# Designing a Minibinder for a Peptidyl-Prolyl Cis-Trans Isomerase

A tryptophan flanked by glycines marked the site on the target, a peptidyl-prolyl cis-trans isomerase. An 83-residue minibinder faced this glycine-rich loop and a neighboring helix.

Target sequence: MYFKTTKGNFVLRLFGKEAPLHTINMVTLAKTGFYNGLIFHRVVPGFVVQGGDPRGDGWGTGGIVLPDELNTVQYKEGIVGMPLAGKDTGGCQFFITLSPQPRLDYKYTVFGEVNQGMSVIEKLEIGDSIIKTIVIE

Starting binder: MLIIETTISAPFKDGEIKKPTLRFTITGKRAKIEAFENGKQIGKPKEVEISDELKEEVIKLMKLAKSLSPKVTVKIKEVEDEQ

In silico complex, binder last:
Amino acid sequence: MYFKTTKGNFVLRLFGKEAPLHTINMVTLAKTGFYNGLIFHRVVPGFVVQGGDPRGDGWGTGGIVLPDELNTVQYKEGIVGMPLAGKDTGGCQFFITLSPQPRLDYKYTVFGEVNQGMSVIEKLEIGDSIIKTIVIE
Amino acid sequence: MLIIETTISAPFKDGEIKKPTLRFTITGKRAKIEAFENGKQIGKPKEVEISDELKEEVIKLMKLAKSLSPKVTVKIKEVEDEQ
């Protein structure tokens, strides 16, 4: 999945086997342009960047909630995870780790990884936006 | 015109009821995507080209989300175009 952003482009590979519902959700939303114009509302240096909130402040969701799909993939640099407000509360948001985060292992659904453009992700600042998403099957 | 809405109708963890809603309005090959909380639009609407196959994928996703969570309500409504 290609992301065109205000700081450049990056590519995510989604884990359809480990997290099929999270993968289908993100792919379908991306294909509809749901992420277009949404911002990275949370950037924590050395920890994560987080986006995909239609509200833009970390409190929004898209009217869909998914059950957790916890798996054994560990949080190293460039792993895509689902932010939660409690068990089984994942929605349209996502975060990407900026470094290994073993404290997150097995607690938040991992559903993808950065395939290309980790240097772009490292440059993201709060208010940077997703210009367009492109799904490659 | 096809209108698909999904709403989370249960209280959030903090006890606040926001009823976040995602609405897809599909006319021909165009879709408008809108987000709401308690009936109030949040963010800017988005417009995108949508194929018949993608329309079916959206419907499948919404029905699947409804089947997996009692918190999710889904309305699917077909409205004839006005002349």

Each variant carried replacements in the parent sequence, the best binder up to that point. All structures and effects on binding were computed by a model, and none was measured at the bench.

## The binder's helix and first two strands

The first variant combined L61->N and L64->Y in the binder's helix, where L61 had rested against target N25, T28 and I64, and L64 against target L21. Predicted affinity fell sharply, and the model found no reliable placement for the binder. Added polarity or bulk may have spoiled the hydrophobic face, but neither replacement was tested alone.

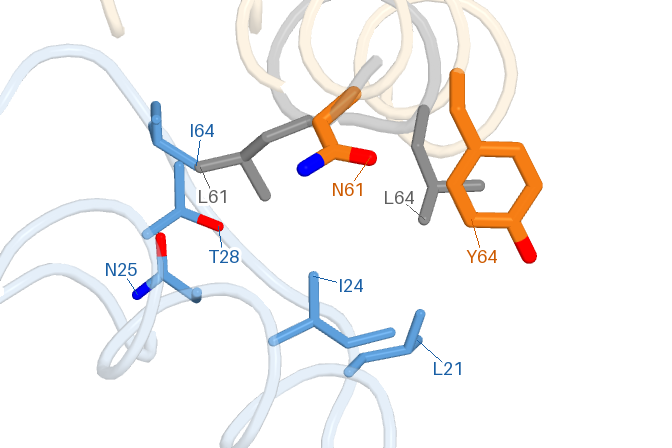
L61->N and L64->Y are overlaid on the parent's pose near target L21, N25, T28 and I64, with old side chains gray, new ones orange and target residues blue. Throughout, dashed lines are the polar contacts of just the one model drawn; some don't hold up in repeat predictions, and the text doesn't count them.

K13->A shortened a binder loop lysine that had touched target A85. It was predicted to be severely damaging. The pose became uncertain, a result that this modest contact did not explain.

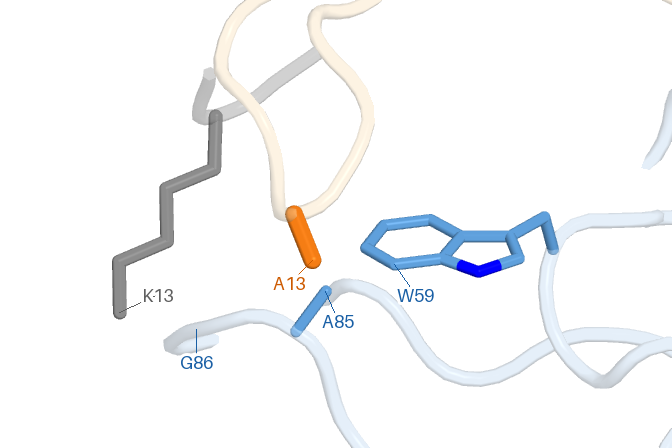
K13->A is overlaid on the parent's pose beside target W59, A85 and G86.

On the binder's second strand, L22->K replaced a leucine lying against target F34 and G62. This variant was far less likely to bind, by the model. No dependable complex emerged, perhaps because burying a charge beside a phenylalanine is costly.

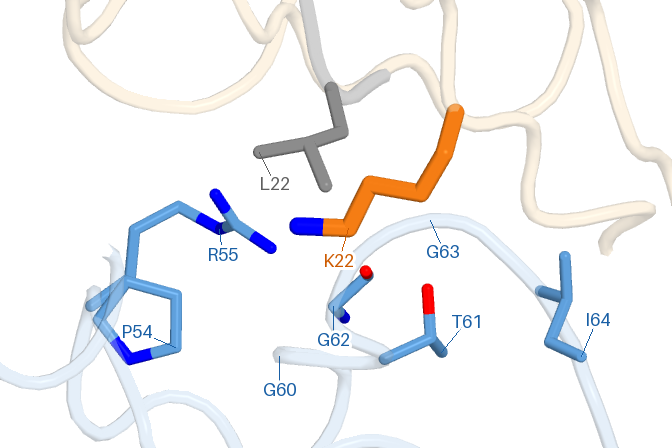
L22->K is shown with target P54, R55 and G60 through I64.

M62->W enlarged a binder helix residue that had contacted target I64. It was computed to be strongly unfavorable. The binder could not be placed with confidence, possibly because a rigid indole needed more room than the flexible methionine.

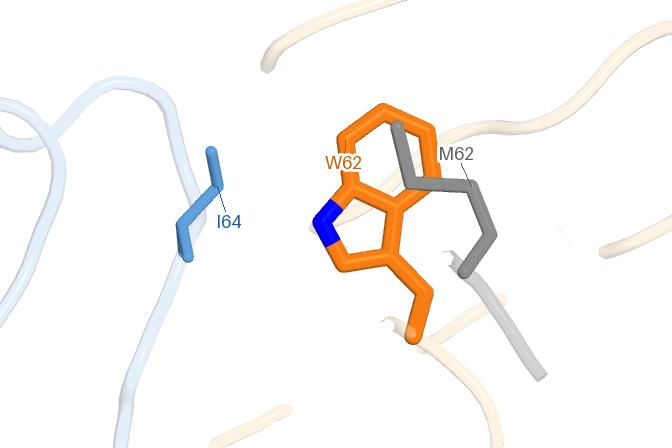
M62->W is shown beside target I64.

T21->I altered a second-strand threonine that had only grazed target G63. Predicted affinity dropped steeply. The model settled on no clear arrangement, and so faint a contact offered no explanation.

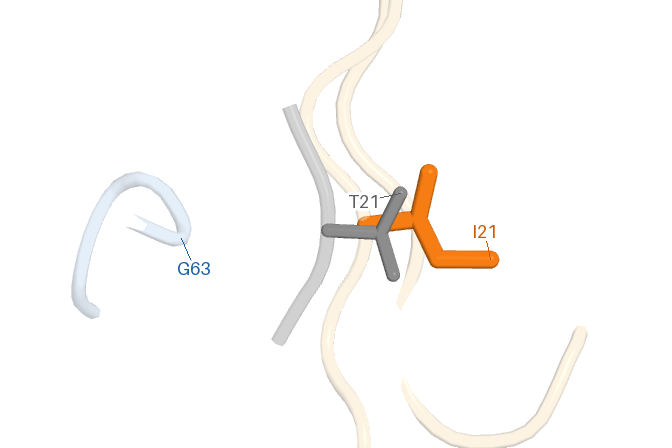
T21->I is overlaid on the parent's pose near target G63.

Next door, P20->E replaced a proline that had leaned on target T61. It was predicted to be advantageous and entered the parent sequence. The glutamate lay against target G60 and T61, hydrogen bonding to both the backbone and side chain of T61. Elsewhere, binder T6 reached target I64, while binder M62 left I64 and binder K46 left target N36. The new hydrogen bonds probably helped anchor the loop; unlike proline, glutamate offers both a backbone NH and a polar side chain.

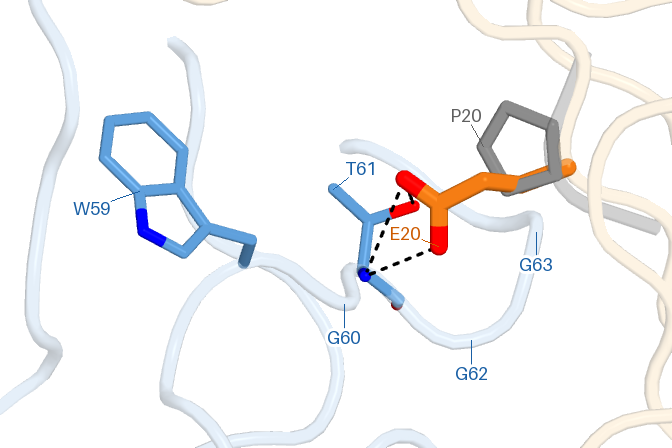
P20->E is shown along target W59 through G63.

## The salt bridges and the third strand

E37->Q neutralized a third-strand glutamate that had formed a salt bridge with target R55. It was computed to be unfavorable. Glutamine kept a hydrogen bond to R55, but binder A35 lost target P54, and binder M62 replaced T6 against target I64. A looser hold on the arginine may have been responsible.

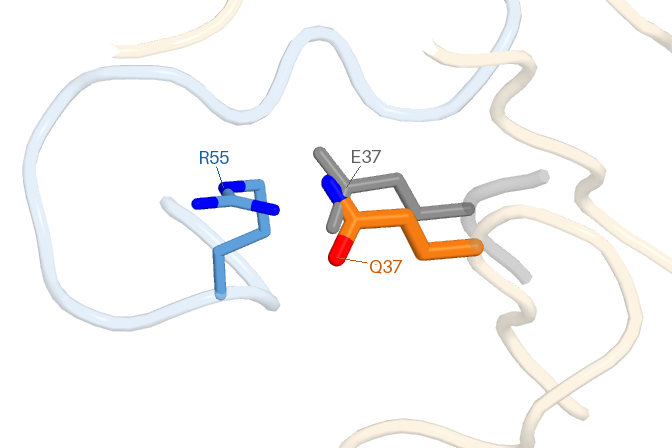
E37->Q is shown facing target R55.

In the binder's helix, E57->Q removed the charge that had paired with target K31. Predicted affinity fell a long way. No trustworthy pose remained, suggesting that this salt bridge helped position the helix.

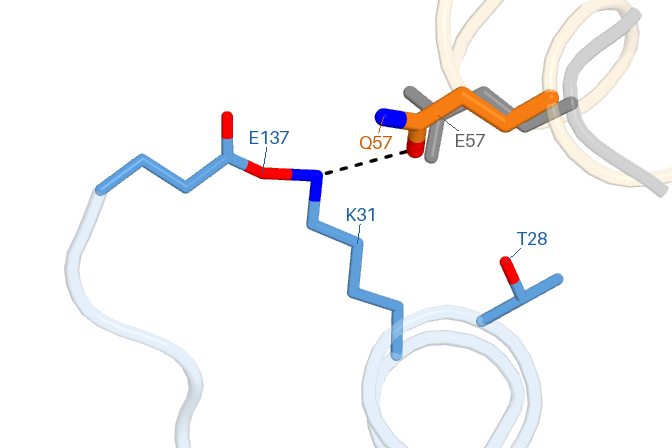
E57->Q is shown with target T28, K31 and E137.

A35->N enlarged a third-strand alanine that had touched target P54. The variant was more likely to bind, by the model, and became the parent sequence. Asparagine stayed against P54, binder K46 regained target N36, and binder L22 took over from T6 at target I64. The larger side chain may have filled the space better, though it made no hydrogen bond to the target.

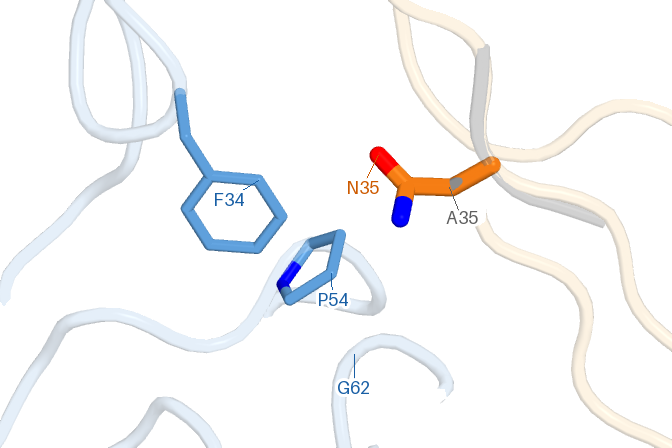
A35->N is shown among target F34, P54 and G62.

## Around the target's arginine and tryptophan

F12->E replaced a first-strand phenylalanine that by now rested on target R55 and W59. It was predicted to be damaging. The glutamate found no lasting partner, while binder K13 lost target W59 and binder K46 lost target N36. A flat ring apparently suited this spot better than a negative charge, despite the nearby arginine.

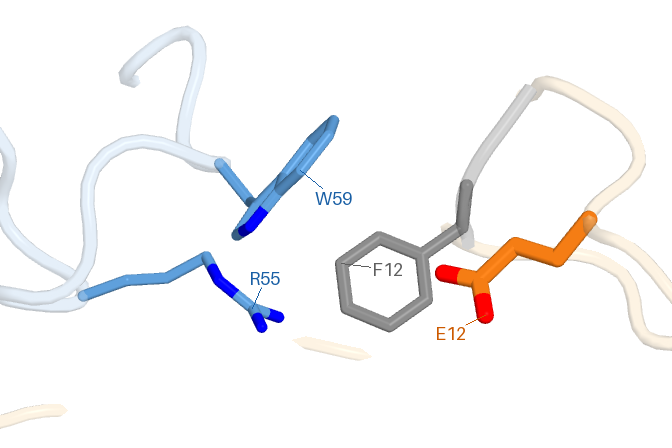
F12->E is shown beside target R55 and W59.

E37->Y put an aromatic ring in place of the glutamate bridged to target R55. It was predicted to be tolerated, with little change, and the parent sequence kept E37. Tyrosine lay against the arginine, so packing may have compensated for the lost salt bridge in a way that glutamine's hydrogen bond had not.

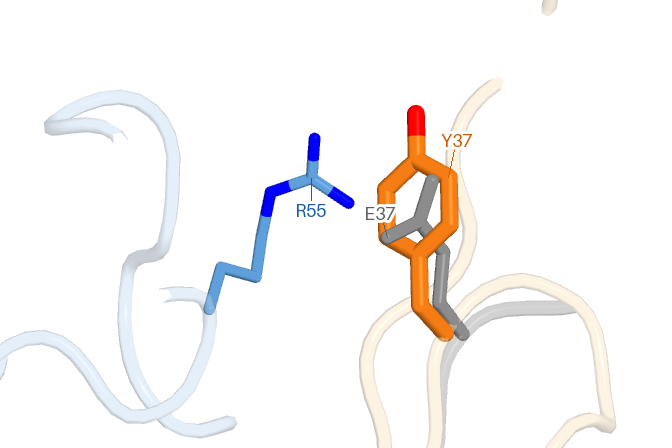
E37->Y is shown next to target R55.

K13->P and E20->A came together. Binder K13 had touched target W59 near the like charge of R55, and binder E20 had engaged target G60 and T61. Predicted affinity fell. Proline still met W59, but alanine merely brushed T61 and G63, and binder K18 lost its hydrogen bond to the target's W59 backbone. Losing the bonds to T61 was a plausible cause, although the proline's share could not be separated.

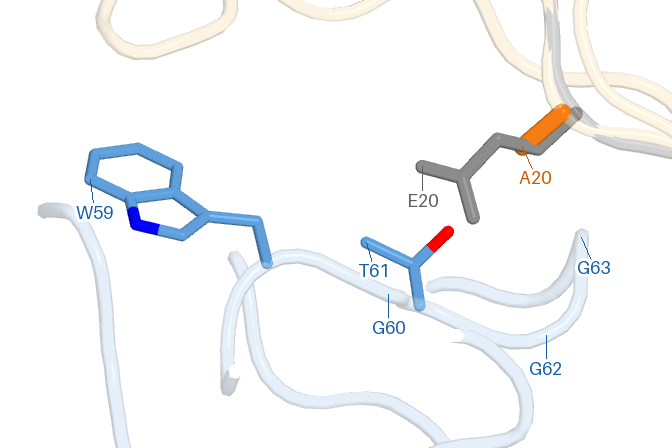
E20->A is shown along target W59 through G63.

## Between the target's F34 and I64

L22->T put a smaller, polar residue where the binder's leucine now spanned target F34 and I64. It was computed to be highly unfavorable. Threonine kept F34 and hydrogen bonded to the target's G62 backbone, but neither it nor binder L61 reached I64, although binder M62 did. Binder K18 also lost its bond to target W59. The new hydrogen bond seemingly could not repay the lost hydrophobic packing.

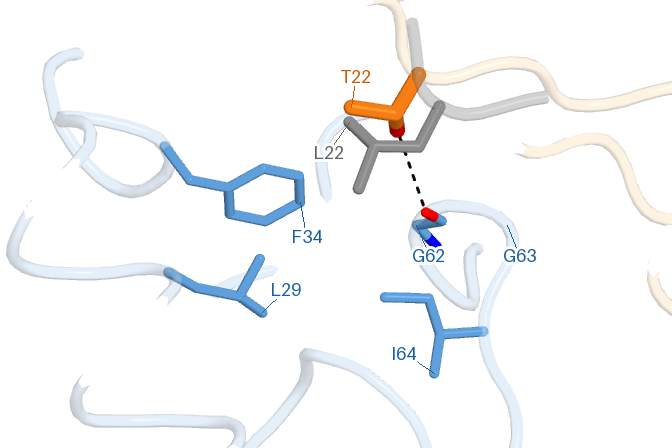
L22->T is shown with target L29, F34, G62 and I64.

L22->F gave the same position, between target F34 and I64, a larger hydrophobic side chain. The variant was much less likely to bind, by the model. The ring touched only F34, binder L61 lost target I64, and binder K46 lost target N36. Together with lysine and threonine, this suggested that the position needed leucine's shape as well as its nonpolar character.

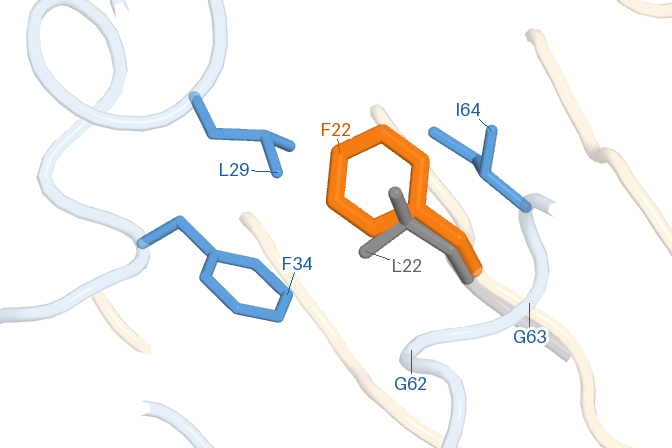
L22->F is shown among target L29, F34, G62 and I64.

## The target's loop and helix end

I8->V and K18->R changed the binder's first and second strands. I8 had contacted target T61, G63 and V65, while K18 had bonded to the target's W59 backbone near R55. Predicted affinity rose, and both replacements were carried forward. Valine exchanged T61 for target I64, whereas arginine lost the hydrogen bond and remained near the like charge of R55. A snugger valine fit was one possible reason, but neither replacement was isolated.

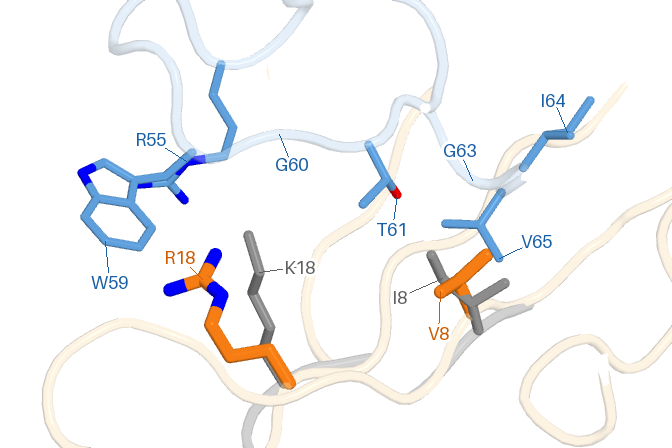
I8->V and K18->R are shown with target R55, W59, T61, G63, I64 and V65.

V48->N replaced a fourth-strand valine resting on target T32, and the accompanying A65->I enlarged a helix alanine that had scarcely reached target I64 and V65. The pair was computed to be favorable and was kept. Asparagine retained the T32 contact and added a hydrogen bond to its backbone, while isoleucine settled against target I64 and L66. Binder S69 bonded to the target's V65 backbone, and binder L61 traded target I64 for I24. Binder L68 lost target P67, and binder E57 came near the like charge of target E137. Fuller packing, the added hydrogen bonds or both may have helped.

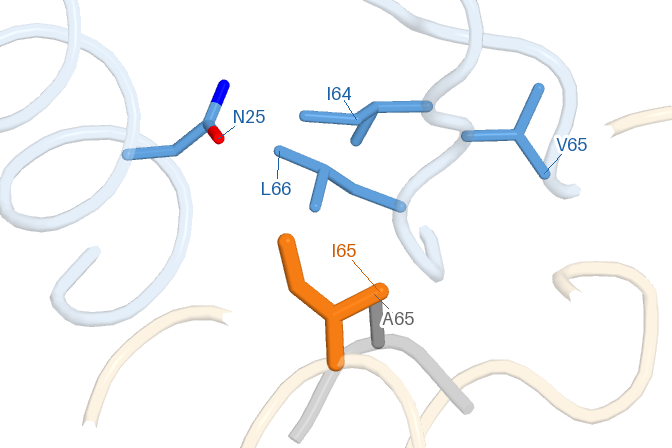
A65->I is shown with target N25, I64, V65 and L66.

## The whole interface

The best design carried I8->V, K18->R, P20->E, A35->N, V48->N and A65->I. Its predicted affinity was far above that of the starting binder, and its interface was modelled with confidence.

Final binder: MLIIETTVSAPFKDGEIRKETLRFTITGKRAKIENFENGKQIGKPKENEISDELKEEVIKLMKLIKSLSPKVTVKIKEVEDEQ

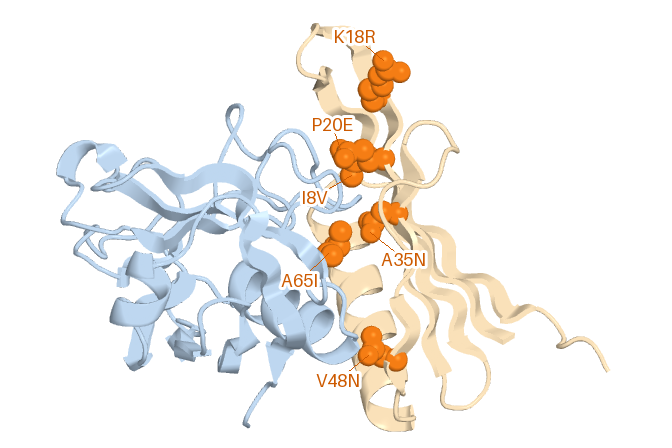
The final complex is shown with the target pale blue, the binder pale orange and side chains that differ from the start as orange spheres.

The predictions favored a binder with well-fitted aliphatic side chains: leucine at position 22 between target F34 and I64, and a helix presenting L61 and L64. Around these, they favored glutamate at 20 bonding to target T61, glutamate at 57 paired with target K31, asparagine at 35 against target P54, and phenylalanine at 12 on target R55 and W59. Binder position 37 accepted either glutamate or tyrosine against R55. Binder V8 with R18, and N48 with I65, were supported only as pairs.

In the binder, the predictions argued against lysine, threonine or phenylalanine at 22, glutamine at 37 or 57, glutamate at 12 and tryptophan at 62. They also disfavored alanine at 13 and isoleucine at 21, so sparse contact with the target did not make a position safe to change.